# Fitting a minibinder to a Hymenobacter immunity protein

How does a small protein grip a surface where oily side chains lie right beside charged ones? It has to cover the nonpolar groups while leaving each charge access to water or a partner. That is the problem posed by this target, a contact-dependent growth inhibition system immunity protein from Hymenobacter.

The target sequence: MREVGLWPRLIEINYINLHETLNELEGRSFLAEAPTELIRKCIAYKKLPIGDLSVEQLRLLIGQNIGLPYLLPLAINMLAVDPLLEGDFYEGDLLMSVLRVDKDYWKEDIRNKKAVKAILELHKFRLQNEGIRELWQAIKVFEVA

The starting binder, 81 residues long: MNLENMTLLELMAELADALEEIAESGSGREELAEVVKRLKEVAKKQGISLEDVARAYIIAFGEDIPEFSEEEILRILEEAQ

Folding the sequences together gives this model.
């Protein structure tokens, strides 16, 4: 029998209000004291509805381990369509940020870890043939962990 | 349920739901056929083999829905209309 939370098992987007901001979802919290350009971007992006975040904004926030429970499902859904999506730097830089998420986080988010592994398998030939070498190395590290 | 705009990963989740229903109650074969048809269309458009779909399905759902092996999933995908 189908139960609440089974659909979709990999992606829990239906449990996330895309109109809310990370400040609203996590409470207002600033982890850094000095405003660098990176920190200013993070502060600004945390004020946007998460459904409005661009590929680059997701790449940057995920790379800083910000908002992972809310942003990873969004990124995974986009990466399932195109794993080589490019923010500001190179093809696959969003996937690279996802692969570099702290291994301790994945211990707590097994469902999304399996989703990422499934994406890597579905697109393995494209990733191997079109991805940069650093991305392939990150994939190997992620799959062993 | 609108399958039209689902990603391949979302369609695999729908496949898992349909297979679980069949395993539990023996019903839902029309839903299974509809999901498999759409999934094959999307996989073909993306150049993804059904073998890779079956393997990815097991990676995603095999521990949670163990009733179907990778080989059985592939057979279901290949035998649907």
């Amino acid at each position: 029998m189908r139960e609440v939370g089974l659909w979709p098992r990999l992606i829990e987007i239906n449990y996330i209000n895309l109109h809310e901001t990370l400040n609203e979802l996590e409470g207002r919290s600033f982890l850094a004291e000095a405003p660098t350009e990176l920190i200013r971007k993070c502060i600004a992006y945390k004020k946007l509805p998460i459904g409005d975040l661009s590929v680059e904004q997701l790449r940057l926030l995920i790379g800083q381990n910000i908002g992972l429970p809310y942003l990873l499902p969004l990124a995974i859904n986009m990466l399932a369509v195109d794993p080589l999506l490019e923010g500001d730097f190179y093809e696959g830089d969003l996937l690279m940020s996802v692969l570099r998420v702290d291994k301790d986080y994945w211990k707590e988010d097994i469902r999304n870890k399996k989703a990422v592994k499934a994406i890597l398998e579905l697109h393995k030939f494209r990733l191997q043939n079109e991805g940069i070498r650093e991305l392939w190395q990150a994939i190997k590290v992620f799959e062993v962990a | 349920m609108n399958l039209e705009n689902m990603t391949l990963l979302e369609l695999m989740a729908e496949l898992a739901d349909a297979l679980e229903e069949i395993a539990e109650s023996g019903s839902g074969r029309e839903e299974l056929a509809e999901v498999v048809k759409r999934l094959k269309e999307v996989a073909k458009k993306q150049g993804i083999s059904l073998e890779d779909v079956a393997r990815a399905y097991i990676i995603a759902f095999g521990e949670d829905i163990p009733e179907f092996s990778e080989e059985e999933i592939l057979r279901i995908l290949e035998e649907a209309q």

Nothing here is measured in a lab: every structure and every outcome is a computed prediction. Each design makes two changes to the baseline, the best binder so far, so an effect can seldom be assigned to one change.

## E14D+A56I

The binder's E14, in helix 1, has no lasting target contact. Its A56, in helix 3, rests against the target's A118, E121 and L122. Suppose E14D+A56I is introduced. What happens to binding?

It is predicted to weaken greatly. I56 keeps the same neighbours, but the binder shifts, and its T7, L8 and L9 lose contact with target V81, L122 and I11, respectively. The branched isoleucine may need more room than this spot offers.

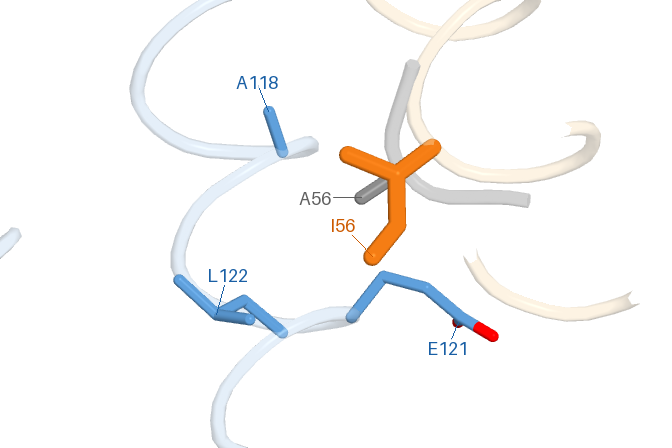
A56I beside target A118, E121 and L122, with the old side chain gray, the new one orange and target residues blue. Dashes in these pictures mark polar contacts in a single prediction; the discussion ignores those that don't recur across predictions.

## E24D+I65P

Binder E24, in helix 1, only grazes target M1, and I65, in a loop, has no steady contact. After E24D+I65P, how well does the binder bind?

Probably far less well, and the model finds no reliable placement for it. The old contacts do not explain this, although proline could distort the loop.

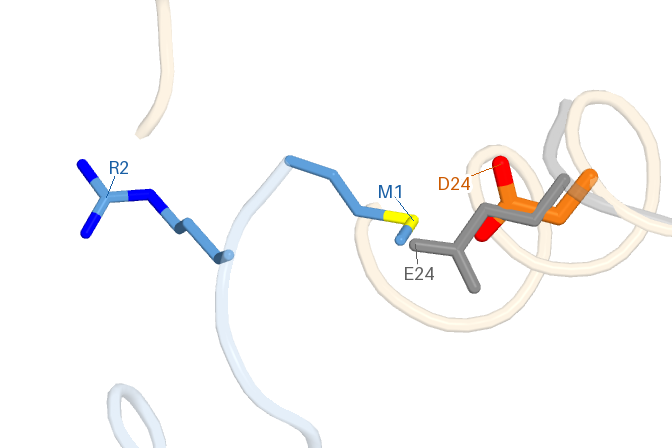
E24D near target M1 and R2.

## E24L+R55Q

Here the lightly touching E24 changes along with helix 3's R55, which lies against target E121 and forms a salt bridge with it, close to the similarly charged K124. Is it fair to say that E24L+R55Q outperforms the baseline?

No, it is predicted to do much worse, with no dependable bound structure. Neutral glutamine cannot form the salt bridge, which may account for part of the loss.

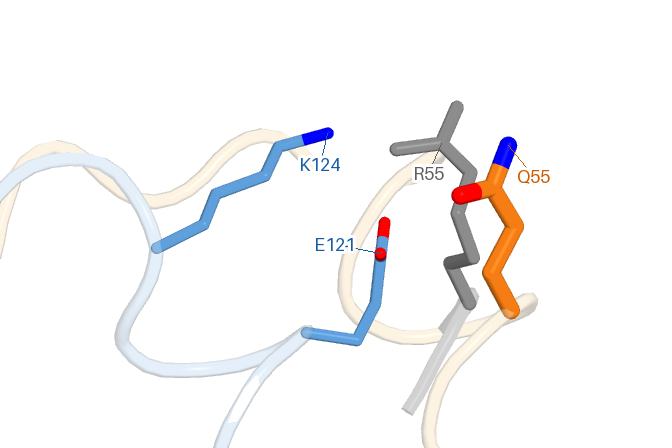
R55Q with target E121 and K124.

## L9Q+E10F

In helix 1, binder L9 nestles among the target's I11, A80 and I119, while E10 brushes N77. Will the target be held less tightly after L9Q+E10F?

Yes, far less tightly by prediction, and the binder's position becomes uncertain. Glutamine's amide is probably a poor fit for a patch that has no polar side chain to pair with it.

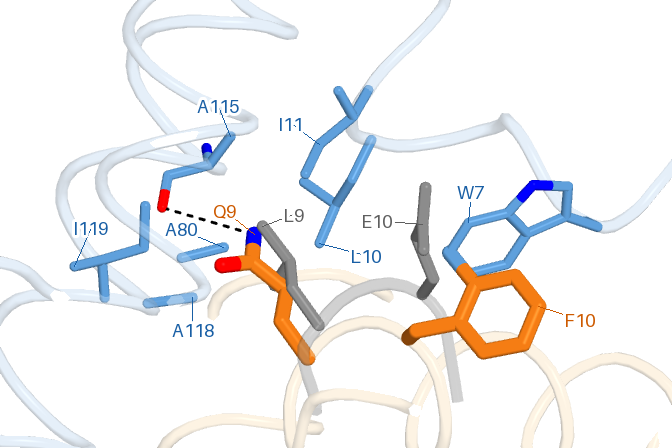
L9Q+E10F with target residues including I11, A80 and I119.

## E24M+I59L

Binder E24 skims target M1, and I59, in helix 3, lies across target K117, A118 and E121. Would E24M+I59L be preferred over the baseline?

No, the baseline is expected to bind much better. M24 settles against M1 and binder E20 gains a salt bridge to target R2, but L59 loses A118. Side-chain shape may matter at 59, though these small differences hardly explain so large a drop.

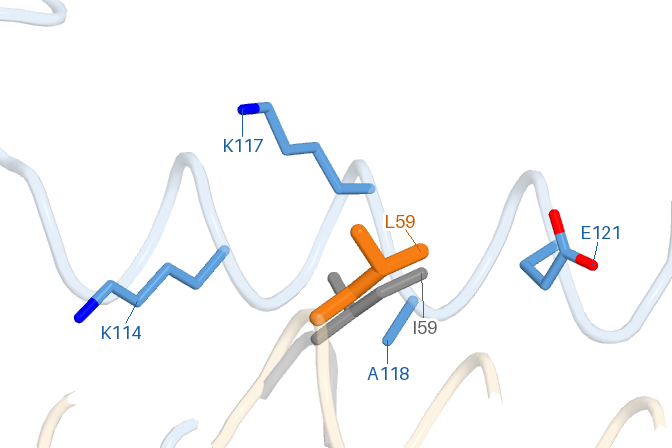
I59L among target K114, K117, A118 and E121.

## E24Y+E63I

Binder E63, in a loop, forms a salt bridge with target K114, while E24 has only its faint contact with M1. Suppose E24Y+E63I goes in. What becomes of binding?

It likely weakens. Y24 finds no steady partner, and I63 leans on K114 without balancing its charge. Nonpolar contact seems a poor trade for the salt bridge, although every design that changes E24 also loses ground.

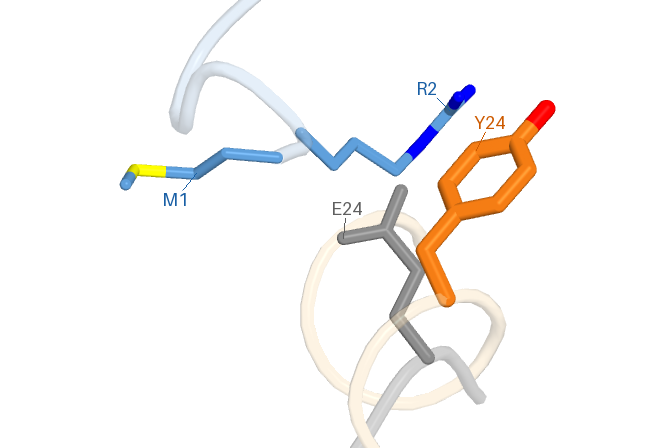
E24Y near target M1 and R2.

## D17E+D52H

Binder D17, in helix 1, lies against target R2. D52, in helix 3, forms a salt bridge with target K124 but sits near the negative E121. After D17E+D52H, how well does the binder bind?

Probably better than before, and both changes enter the baseline. E17 only brushes target R2 and W7. H52 hydrogen-bonds to both the side chain and the backbone of E121 and rests against K124, while binder R55 no longer crowds that lysine. Replacing charge repulsion with hydrogen bonds plausibly outweighs the lost salt bridge, though E17 may contribute.

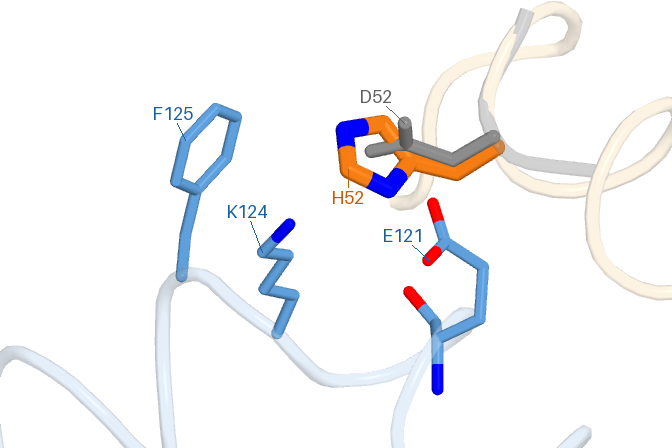
D52H with target E121, K124 and F125.

## I59Q+D64T

In the new baseline, binder I59 touches target K117 and E121, and the loop residue D64 touches target L6. Can I59Q+D64T be said to outperform it?

No, the prediction is far worse. The binder docks differently, with Q59 just reaching target L122 and T64 making no lasting contact. Losing isoleucine's fit against the target helix may loosen the original arrangement, as may losing the L6 contact.

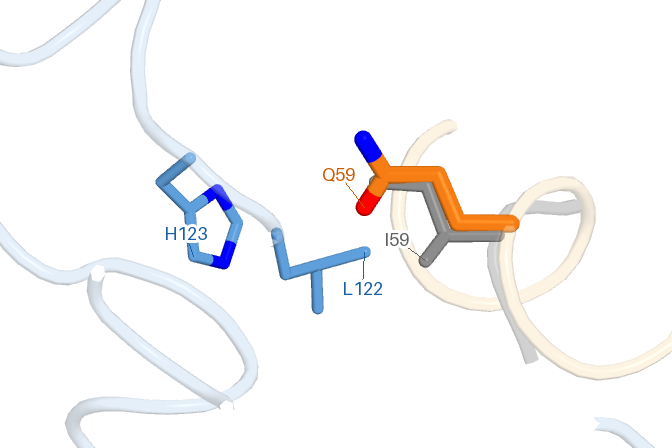
I59Q near target L122 and H123, with the two designs superimposed.

## L9Q+A16Y

Binder L9 sits against target A80 and I119, while A16, also in helix 1, has no steady target contact. Will the target be bound less tightly after L9Q+A16Y?

Yes, the predicted loss is large, and no credible docking emerges. L9Q has now fared badly with two different partners, which strengthens the suspicion that this position needs a hydrophobic side chain.

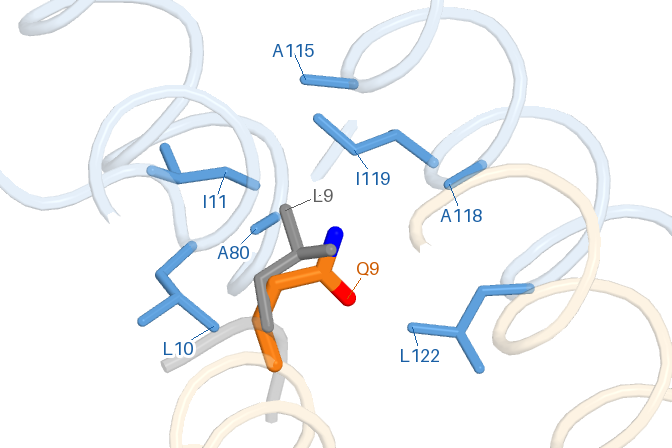
L9Q with target residues including A80, I119 and L122.

## H52N+F61L

Binder H52 hydrogen-bonds to target E121 and leans on K124. F61, in helix 3, contacts target W7 and L10. Would H52N+F61L be the better choice for engaging the target?

No, the model strongly favors the baseline. N52 loses the hydrogen bonds and only grazes E121, L122 and K124. L61 keeps L10 but loses W7. Asparagine may be too short to stand in for histidine, though the leucine could also be responsible.

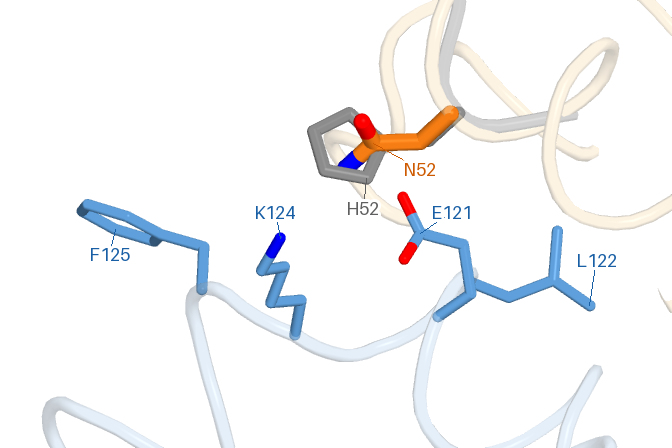
H52N with target E121, L122, K124 and F125.

## A16T+A60E

Binder A16 has no regular target partner, and A60, in helix 3, lightly touches target L10, K114 and A118. Suppose A16T+A60E is made. How does binding respond?

It probably weakens sharply, and the complex cannot be modelled with confidence. Although K114 offers an opposite charge, glutamate may be too large and polar for the space beside L10 and A118.

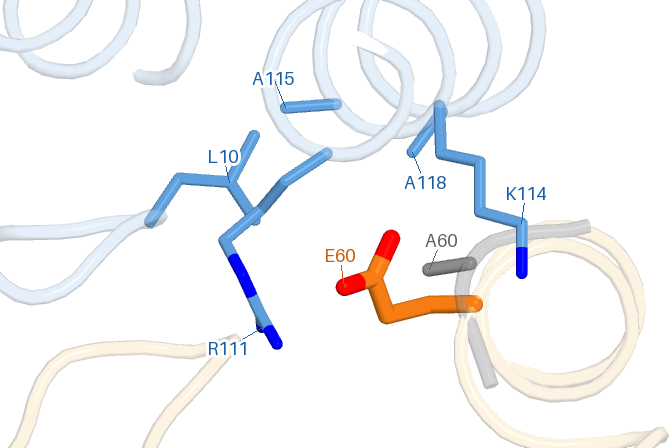
A60E with target residues including L10, K114 and A118.

## E10Y+A56N

Binder E10 brushes target I11 and N77, and A56 fits against A118, E121 and L122. How well does the binder hold on after E10Y+A56N?

Probably much less well, with no trustworthy placement. Both isoleucine and asparagine at 56 accompany large losses, suggesting that only a small side chain fits, though neither is tested alone.

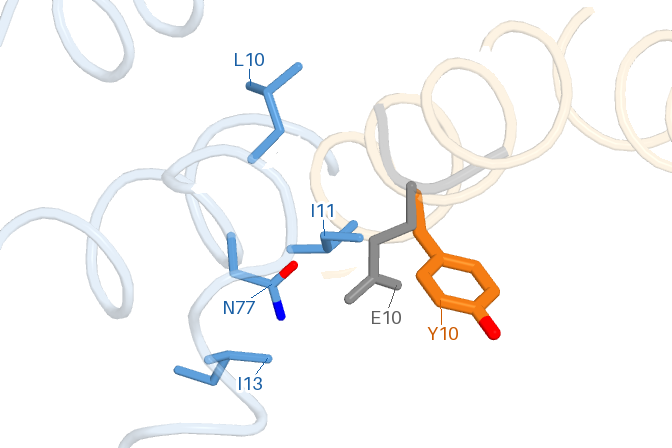
E10Y near target L10, I11, I13 and N77, with the two designs superimposed.

## I48T+D64S

Two binder loop residues change here: I48, which lies against target L122, and D64, which touches target L6. Is it accurate to say that I48T+D64S beats the baseline?

No, it is predicted to fall far short. T48 hydrogen-bonds to the backbone of L122, but S64 loses L6, the binder shifts, and its L9 leaves target I119. One hydrogen bond apparently cannot make up for the lost packing.

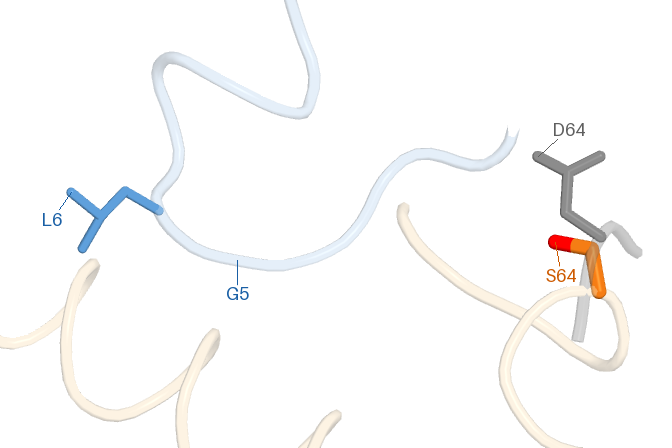
D64S near target G5 and L6.

## E10S+F61L

Binder E10 has faint contacts with target I11 and N77, while F61 rests on W7 and L10. Will the grip be looser after E10S+F61L?

Yes, much looser in the prediction. S10 just reaches I11, and L61 just reaches W7. The binder shifts, bringing its L9, M12 and A60 against W7 and breaking the salt bridge from its E63 to target K114. Leucine may suit position 61 poorly, but every design that changes E10 also suffers.

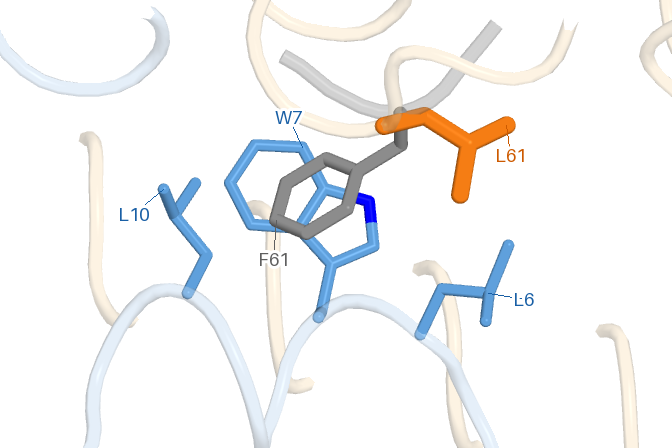
F61L with target L6, W7 and L10.

## A16R+D64Y

Binder A16 makes no stable target contact, and D64 lies against target L6. Would A16R+D64Y be favored over the baseline?

No, the baseline is predicted to bind far better, and the variant has no convincing bound position. All three replacements at 16 are larger than alanine and might disturb the binder's own fold. All three at 64 remove an aspartate that might support its loop.

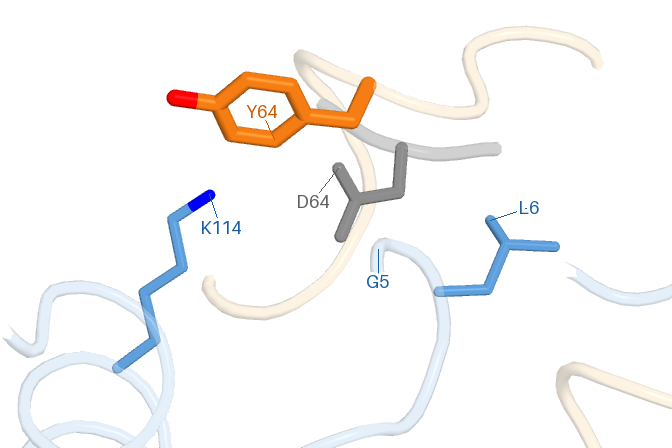
D64Y near target G5, L6 and K114, with the two designs superimposed.

## E20R+V53R

Binder E20, in helix 1, contacts target L6, and V53, in helix 3, grazes target L122. Suppose E20R+V53R is introduced. What follows for binding?

It likely drops steeply, leaving the docking unresolved. R20 could repel the target's nearby R2, and R53 could force a bulky charge against L122.

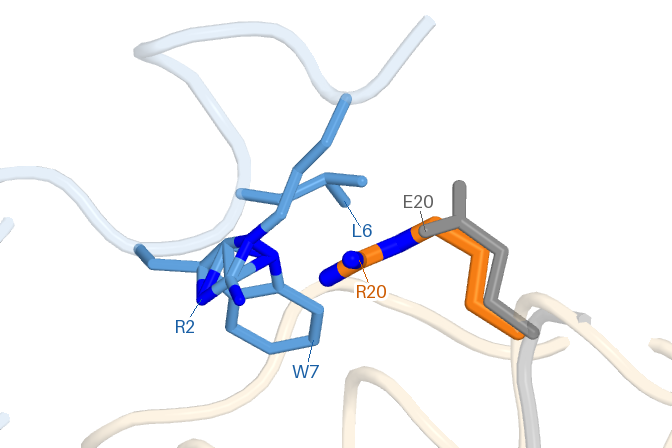
E20R near target R2, L6 and W7, with the two designs superimposed.

## T7N+F61H

Binder T7, in the loop before helix 1, touches target V81, and F61 lies against W7 and L10. After T7N+F61H, how well does the binder bind?

Probably better, and both changes are kept. N7 hydrogen-bonds to target N77 and rests on A80, and binder Q46 gains a hydrogen bond to the backbone of V81. H61 has no steady target contact, and binder M12 leaves L122. The new hydrogen bonds may explain the gain. Phenylalanine's contacts appear dispensable, so their loss alone cannot explain the F61L designs.

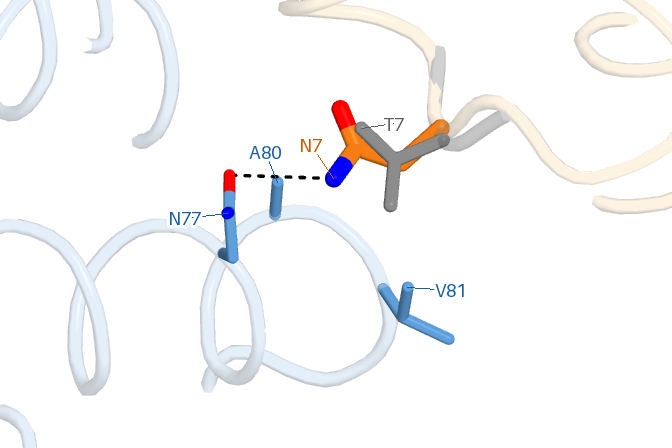
T7N with target N77, A80 and V81.

## What this target wants

The best design carries T7N+D17E+D52H+F61H. It is predicted to bind better than the starting binder, and its interface is modelled with confidence.

Its sequence: MNLENMNLLELMAELAEALEEIAESGSGREELAEVVKRLKEVAKKQGISLEHVARAYIIAHGEDIPEFSEEEILRILEEAQ

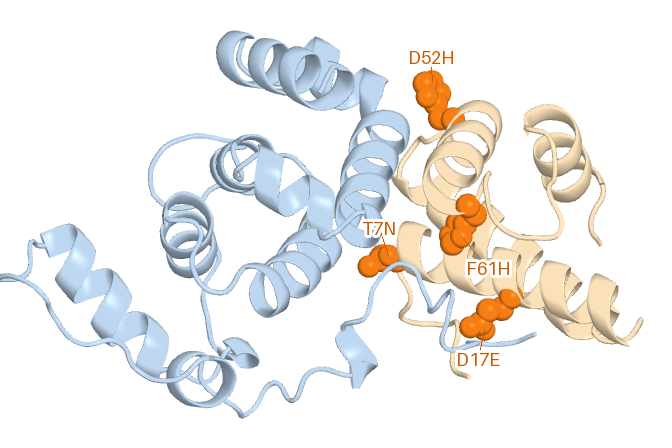
The whole final complex, with the target pale blue, the binder pale orange and side chains that differ from the start as orange spheres.

The predictions favor a hydrophobic centre, with binder L9 against target I11, A80 and I119, and binder L8 and I48 against target L122. Along the target helix from K117 to L122, they favor small alanines at binder positions 56 and 60 and isoleucine at 59.

Around that centre, they favor matched polar groups: binder H52 hydrogen-bonding and R55 forming a salt bridge to target E121, binder E63 paired with target K114, and binder N7 and Q46 hydrogen-bonding to target N77 and the V81 backbone.

They disfavor polar replacements at binder positions 9, 48 and 59, added bulk at 16, 56 and 60, arginines at 20 and 53, leucine at 59 or 61, and removal of either remaining salt bridge. Binder E10, E24 and D64 also seem best kept despite their modest contacts. Because every change comes paired with another, each of these preferences remains an inference.